Biochemist: The target is an AlpA family transcriptional regulator from Desulfovibrionaceae: MRKVQTSLVDLAEKLPPIISRSHVEKFLGGVISSKSLANLDSLGEGPPKIKISGKVAYRTEELLTWLSTRSFAFEKGDTHAPR

The starting antibody Fv, numbered sequentially along its heavy (HC) and light (LC) chains, is: VH: QVQLQESGPGLVKPSETLSLTCTVSGGSIISDDSLLGWIRQPPGKGLEWIGSINDSGKTVYNPSLKSRVTISVDTSKNQFSLKMNSMTAADTAVYYCARPTNSYDYDDGGYRYRYEYYWGQGTLVTVSS VL: QSALTQPPSVSGAPGQRVAISCTGSSANIDFDFFVHWYQQLPRTAPKLLIYGNILRQSGVPDRFSGSQSGTSASLVITGLQPEDEADYFCQSADLKLGKKVFGTGTKVTVL

Structure prediction before any mutation:
């Protein structure tokens, strides 16, 4: 079995077009916290951001594209052990 | 193409302050997502992240170095600076400035995420003892 | 430990497969979120090879591949070539401490 990258971009149709950082965790079912996003952002590893009224937010398509690069599905024959 | 160039003294006496500058060319540091990081590598050893700064002046530092490091930006000169106090022989290293860049392009039916990491050539700083 | 652990060296003959492990000792490091790999040729700056765990940078041959599981990651080079002789570093982040962490580095020797 192997781990394969999976796209999440089609979920944009079911989400607001812009999501504030404080609400990402709720809209994405808890898979990433606002604190993790803030820390990634300050290290240059986060999704592209915008500011609205002093608050950080994300365009949903860009957030999902970024999240897709670290999203994986498992297929038959997949193993968790590397090599 | 974005290019980064470190400049500063190659020799620093123990207990003195290192002062380095990174000049960015072929691109701008003015956007809100412009980050520049400082990374060092002692000869024959691994890489250590020192800290980062964005174009608005917000900084983040490696906690192990935070007490002696200041990173600053001069947007009018497209330059970033590193100051490190109280230098010792353990601080002898090649110092790099580097810039991670996230980008998105369309290709055959959607956004594609790309990540790039531009590095300067590095400058060796020796702390004499 | 604040650094990611890599073997100091690995070696192989041309055409062989080598693998470089990268492990974090802290629960704050999650390679399923990201790991990057850098190649550093002698007396040059590091060059990004693999980003976001498995994505190859432009111009990187497909004989380089990355994989990860939680606290462990691996870079594999198949069909080893003389020009692959270099130092290789993994990189991730400690998200609780808000810092970038690099691996200790692995020297690949082509025999």
């Amino acid at each position: 079995m192997r781990k394969v990258q999976t796209s999440l971009v089609d979920l944009a149709e079911k989400l607001p077009p812009i999501i504030s950082r404080s609400h990402v965790e709720k809209f994405l079912g808890g898979v990433i916290s606002s604190k993790s996003l803030a820390n990634l952002d300050s290290l240059g590893e986060g999704p592209p951001k915008i500011k609205i009224s002093g608050k950080v937010a994300y365009r949903t398509e860009e957030l999902l594209t970024w999240l897709s690069t670290r999203s994986f599905a498992f297929e038959k024959g997949d193993t968790h052990a590397p090599r | 193409q974005v290019q980064l160039q470190e400049s500063g003294p190659g020799l620093v006496k123990p207990s003195e302050t290192l002062s380095l500058t990174c000049t960015v060319s072929g691109g701008s540091i003015i956007s809100d997502d412009s980050l520049l990081g400082w990374i060092r590598q002692p000869p024959g050893k691994g890489l250590e992240w020192i800290g980062s700064i964005n174009d608005s002046g917000k900084t983040v530092y490696n906690p192990s170095l935070k007490s002696r490091v200041t990173i600053s930006v001069d947007t009018s000169k497209n330059q970033f600076s590193l100051k490190m106090n109280s230098m010792t022989a353990a601080d002898t290293a090649v110092y790099y400035c580097a810039r991670p860049t996230n980008s998105y392009d369309y290709d055959d039916g959607g956004y594609r995420y790309r990540y790039e990491y531009y590095w300067g050539q590095g400058t060796l700083v020796t702390v004499s003892s | 430990q604040s650094a990611l652990t890599q073997p100091p060296s690995v070696s192989g003959a041309p055409g062989q497969r080598v693998a470089i492990s990268c492990t974090g000792s802290s629960a704050n490091i999650d390679f399923d979120f990201f790991v990057h790999w850098y190649q550093q040729l002698p007396r040059t700056a590091p060059k990004l090879l693999i980003y976001g765990n498995i994505l190859r940078q432009s111009g990187v041959p497909d004989r380089f591949s990355g994989s990860q599981s939680g606290t462990s990651a691996s870079l594999v080079i198949t069909g080893l070539q003389p020009e692959d002789e270099a130092d290789y570093f993994c990189q991730s982040a400690d998200l609780k401490l808000g810092k970038k962490v690099f691996g200790t580095g692995t020297k690949v020797t082509v025999l």

Structural biologist: All the structures and binding outcomes here are computer predictions, not measurements.

Biochemist: If HC R112K/Y113H with LC F33L were built, would it beat the starting design?

Structural biologist: Probably not; they're predicted to be even, so the start remains the parent. HC 112 makes no lasting contact as either residue. Histidine at HC 113 still lies against target T69 but loses W66. Leucine at LC 33 gives up packing with target I32 and R70, while its backbone keeps the hydrogen bond to R70.

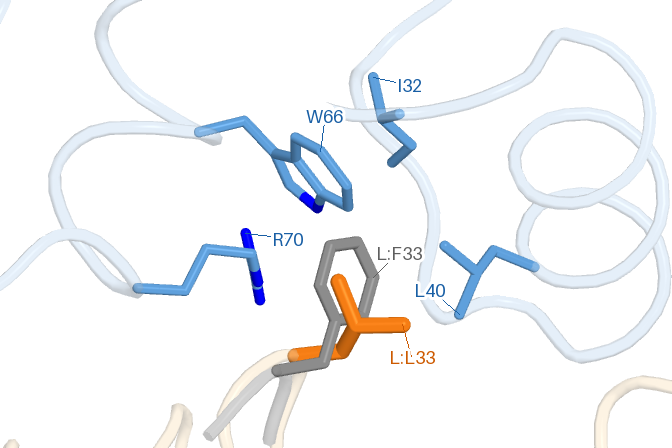
LC F33L near target I32, L40, W66 and R70, with the old side chain gray, the new one orange and the target blue. The close-ups each come from a single predicted structure, whose polar contacts are dashed; the discussion ignores those that don't recur across predictions.

Biochemist: Would swapping the parent for LC N53R/A93V improve our hit?

Structural biologist: Yes, it's a predicted improvement and becomes the parent. LC N53 only grazes target F72, whereas the longer arginine hydrogen-bonds to Q5 and the backbone of T69 and S71, and rests against R70 and S71. Valine at LC 93 turns a glancing contact with target L43 into hydrophobic packing. Either mutation could be responsible, and the gain comes despite LC F33 losing its bond to target R70 and LC F34 leaving target L40.

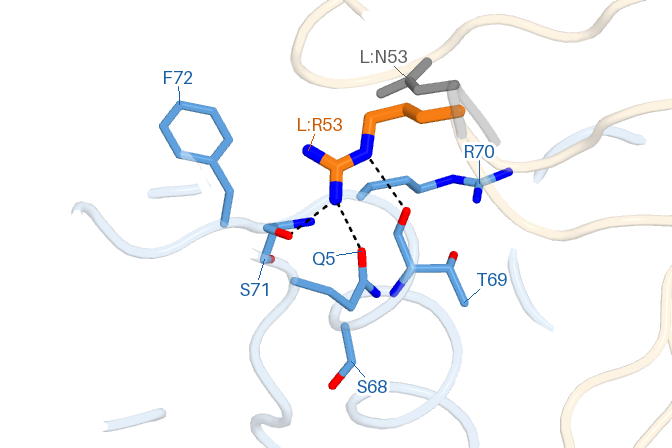
LC N53R with target Q5, T69, R70, S71 and F72.

Biochemist: Would LC V93Y bind better or worse than the parent?

Structural biologist: Far worse, by prediction. Valine fits against target L43, but the tyrosine mutant has no reliable binding pose. I infer that the site is too tight for an aromatic ring.

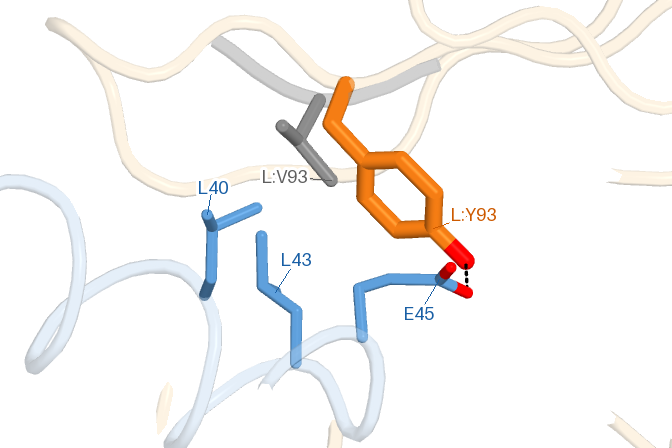
LC V93Y beside target L40, L43 and E45.

Biochemist: Which binds more tightly, the parent or HC Y115D with LC D32P/Q91R?

Structural biologist: The parent is expected to. There, HC Y115 hydrogen-bonds to target E45, LC Q91 brushes that same glutamate, and LC D32 forms a salt bridge with target K3 and touches F72. The mutant can't be placed confidently. Aspartate may repel target E45, and proline cannot form the salt bridge, but the effects aren't separable.

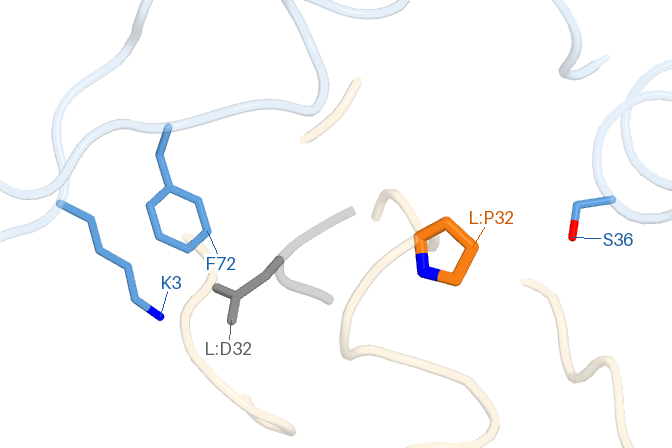
LC D32P laid onto the parent's pose, near target K3, S36 and F72.

Biochemist: Suppose HC P100A with LC R53Q/G98Y were made. Would it outdo the parent?

Structural biologist: Probably not; it's predicted to fall short. In the parent, HC P100 sits against target G44, LC R53 bonds to target Q5, T69 and S71, and LC G98 skims target N39 and L43. The mutant's pose is uncertain, so a loosened HC loop, lost hydrogen bonds and crowding by tyrosine are only possibilities.

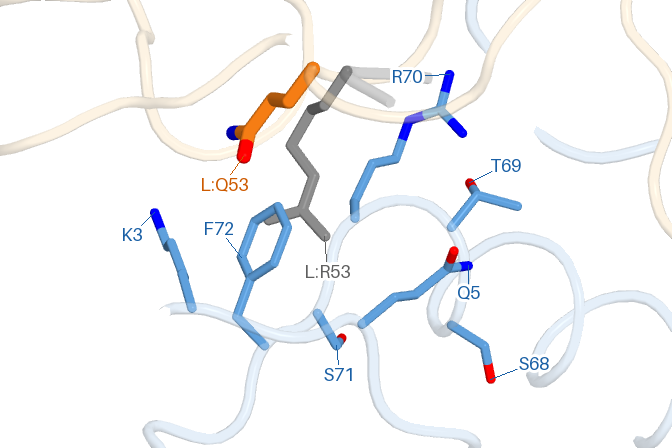
LC R53Q with target Q5, T69, R70 and S71.

Biochemist: Would switching to HC Y111P be a step forward?

Structural biologist: Yes, computed binding improves, and this becomes the parent. Tyrosine contacts target E61, E62 and T65 and hydrogen-bonds to E62. Proline keeps just the packing with E61 and E62, while HC Y106 takes over the bond. HC N102 loses its bond to target G46, and LC R53 its bond to target Q5. Proline may stiffen CDR-H3 in a useful shape, since the contacts alone show no clear gain.

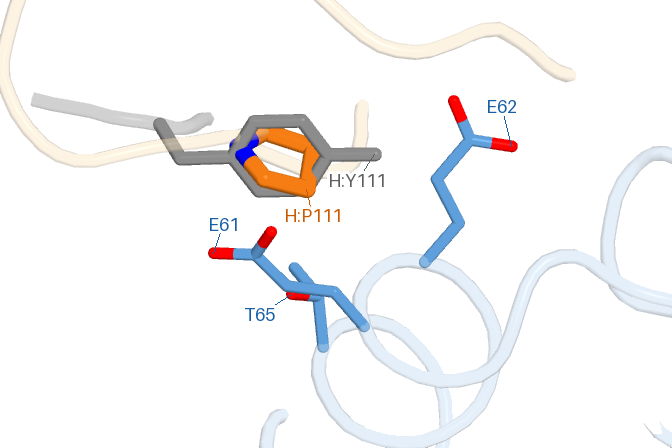
HC Y111P against target E61, E62 and T65.

Biochemist: Does HC Y113F/Y115M with LC G98K bind better or worse?

Structural biologist: Better, as modelled, so all three carry forward. Phenylalanine at HC 113 keeps the packing with target P48, W66 and T69, suggesting the hydroxyl is dispensable. Methionine at HC 115 loses the hydrogen bond to target E45 and hardly reaches it. Where glycine only grazes target L43, LC K98 lies along target N39 and hydrogen-bonds to it. HC N102 also regains target G46. No single mutation can take the credit.

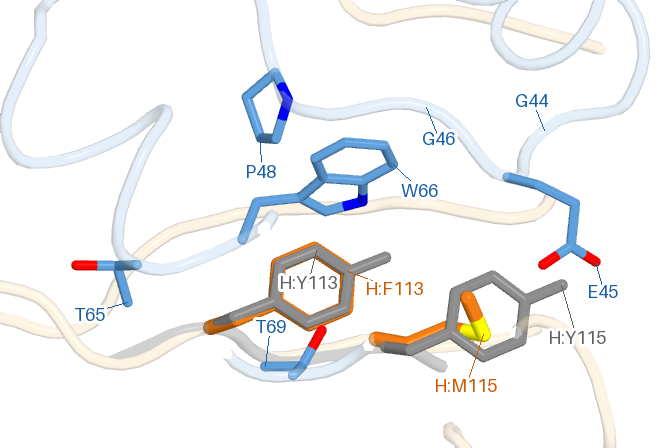
HC Y113F/Y115M with target E45, P48, W66 and T69.

Biochemist: Compare LC F33Y/V93D/L95V with the parent. Which holds tighter?

Structural biologist: The parent, by a wide predicted margin. Its LC F33 backbone bonds to target R70, LC V93 meets target L43 and E45, and LC L95 covers target L40. No dependable pose emerges for the mutant. I suspect the aspartate, a negative charge between a leucine and a glutamate, though the other mutations may contribute.

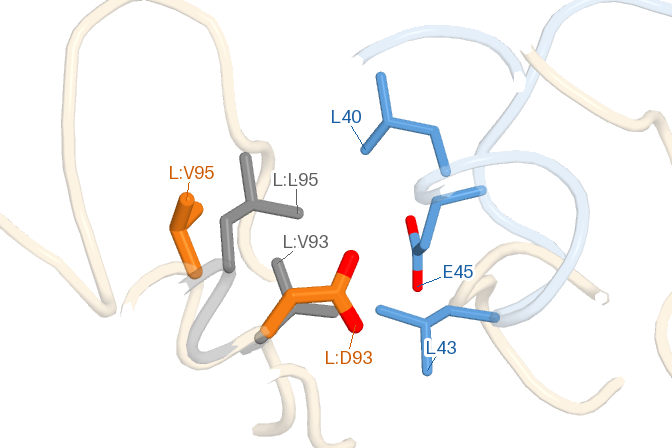
LC V93D/L95V laid onto the parent's pose, beside target L40, L43 and E45.

Biochemist: If built, would HC S52Q/Y104W with LC K100F beat the parent?

Structural biologist: Probably not; it's expected to fall far short. HC S52 barely reaches target S42, HC Y104 nestles against target P48, E62 and W66, and LC K100 touches target L43 and bonds to its backbone. Phenylalanine can't donate that bond, and the larger HC residues might crowd the interface, but without a trustworthy pose that's conjecture.

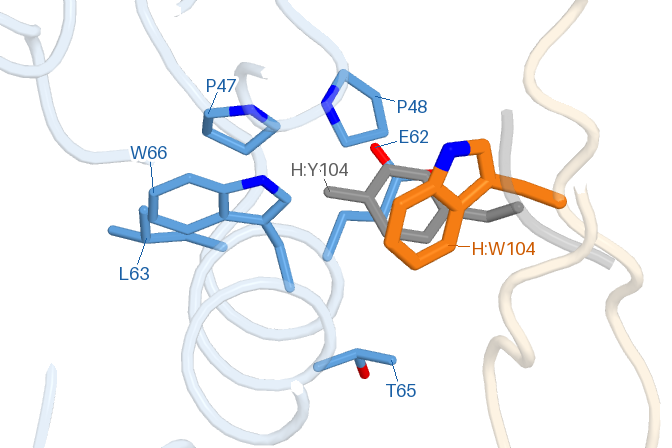
HC Y104W among target P48, E62, T65 and W66.

Biochemist: Would trading the parent for HC Y104V with LC F34N/R53S help?

Structural biologist: No, it's predicted to be a lateral change. Valine at HC 104 keeps target P48 and E62, exchanges W66 for T65, and loses tyrosine's bond to the E62 backbone. LC N34 largely abandons the ring's packing with target L40, E45 and R70, and LC S53 drops the bonds to target Q5 and T69. HC P111 picks up target V9 and T65, but the contacts don't really explain why so much loss is tolerated.

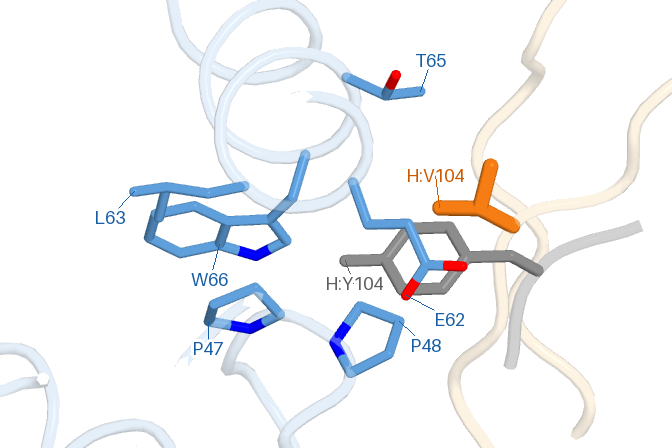
HC Y104V with target P48, E62, T65 and W66.

Biochemist: Is HC N54D better or worse than the parent?

Structural biologist: Neither; computed binding is about the same. Neither residue engages the target consistently, so the added charge probably matters little. LC F34 slips off target L40 without evident cost.

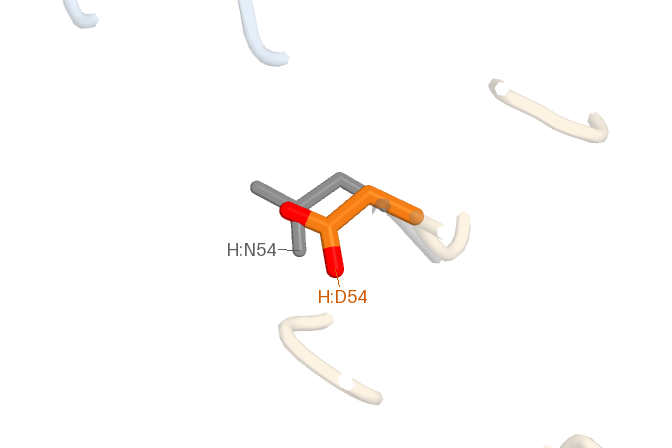
HC N54D, with no target residue close enough to draw.

Biochemist: And between HC N54D/Y104V and the parent, which binds more tightly?

Structural biologist: They look equivalent in the predictions. HC D54 stays unengaged, and HC V104 again swaps target W66 for T65. HC N102 loses target P48, HC Y106 and P111 lose packing with target E62, and HC P111 gains target V9. Since HC N54D alone is neutral, valine seems roughly neutral too.

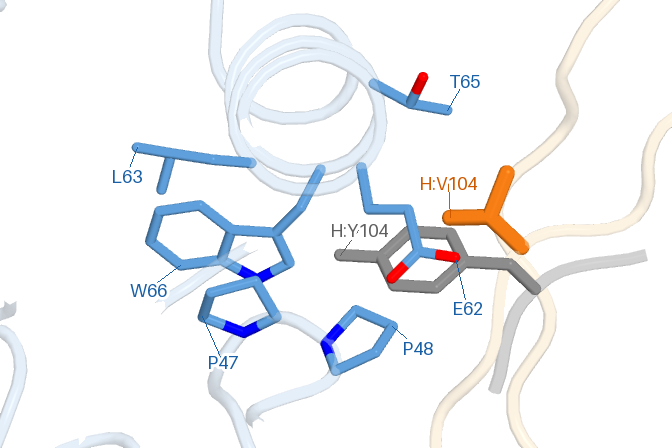
HC Y104V near target P47, P48, E62, T65 and W66.

Biochemist: Would HC Y104I, once made, surpass the parent?

Structural biologist: Probably not; its predicted binding is weaker. Isoleucine contacts target P48, E62 and T65, losing W66 and the bond to the E62 backbone. Valine does the same without penalty, so those losses don't explain it. Perhaps isoleucine's shape fits less comfortably.

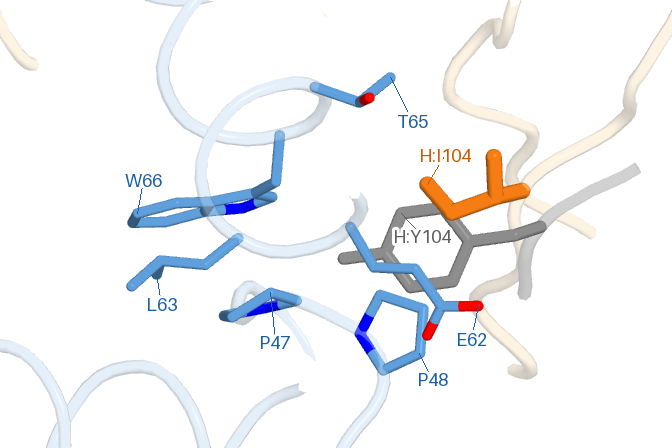
HC Y104I among target P48, E62, T65 and W66.

Biochemist: Would moving to HC Y106H with LC D32V/V93H improve our hit?

Structural biologist: No, it's a large predicted setback. In the parent, HC Y106 hydrogen-bonds to target E62, LC D32 now only skims target K3, R70 and F72, and LC V93 fits against target L43 and E45. The mutant's placement is unresolved. Histidine may be too bulky or polar for LC 93, consistent with tyrosine and aspartate there, but it isn't isolated.

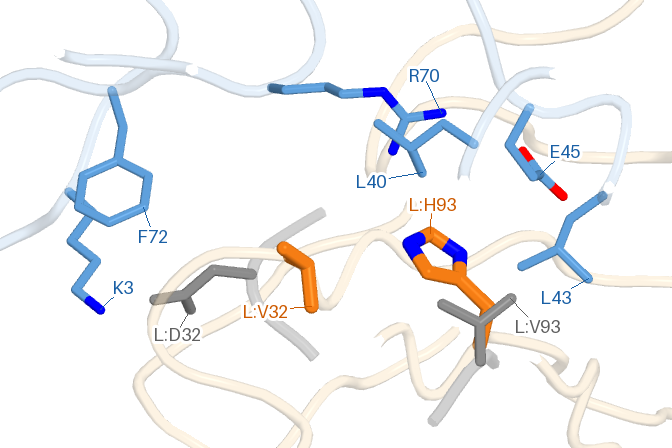
LC D32V/V93H with target K3, L43, E45, R70 and F72.

Biochemist: Would HC Y104V/R112V with LC L55Y bind better or worse?

Structural biologist: About the same, by prediction, so the parent stays. HC V104 again trades target W66 for T65, and HC 112 merely brushes target T65 either way. Tyrosine at LC 55 keeps leucine's contact with target T69 and adds a hydrogen bond to Q5, while HC Y106 shifts from target E62 to E61. Gains and losses may cancel.

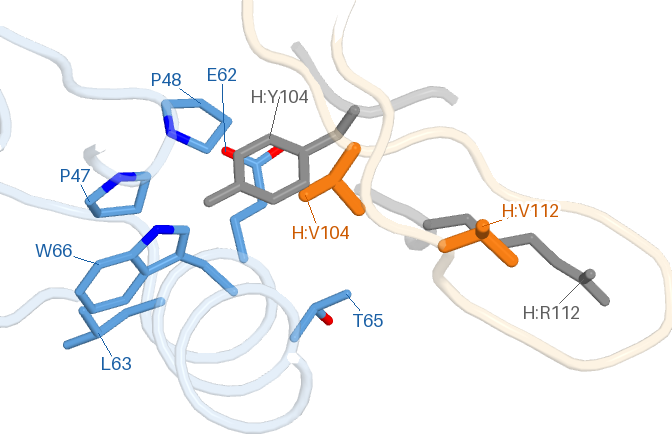
HC Y104V/R112V near target P48, E62, T65 and W66.

Biochemist: Which design comes out best overall?

Structural biologist: The one carrying HC Y111P/Y113F/Y115M and LC N53R/A93V/G98K, predicted to bind far better than the start, with a confidently modelled interface: VH: QVQLQESGPGLVKPSETLSLTCTVSGGSIISDDSLLGWIRQPPGKGLEWIGSINDSGKTVYNPSLKSRVTISVDTSKNQFSLKMNSMTAADTAVYYCARPTNSYDYDDGGPRFRMEYYWGQGTLVTVSS VL: QSALTQPPSVSGAPGQRVAISCTGSSANIDFDFFVHWYQQLPRTAPKLLIYGRILRQSGVPDRFSGSQSGTSASLVITGLQPEDEADYFCQSVDLKLKKKVFGTGTKVTVL

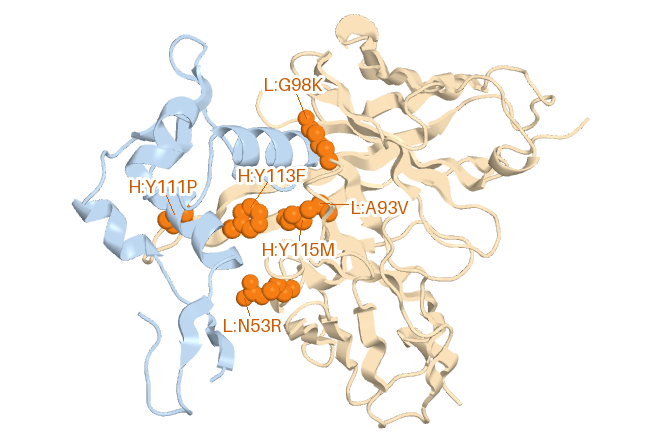
The final complex, target pale blue and binder pale orange, with side chains that differ from the start as orange spheres.

Biochemist: So what does this target want from a binder?

Structural biologist: The predictions favor covering two patches. Around target L40, L43 and E45, they favor a compact hydrophobic valine at LC 93, with nonpolar support from HC L35 and W49 and LC L95. Hydrogen-bond donors surround it: LC H36 to target E45, LC K98 to target N39, and LC K100 and HC N102 to the target backbone.

Around target P48, E62, W66 and T69, they favor proline at HC 111, with phenylalanine at HC 113 and tyrosine or valine at HC 104. LC R53 reaches target Q5 and T69, though one mutant holds level without it.

The clearest thing to avoid is bulk at LC 93, and probably charge there too. Isoleucine at HC 104 is also disfavored. Aspartate at HC 115 and phenylalanine at LC 100 look risky, although both appear only alongside other mutations.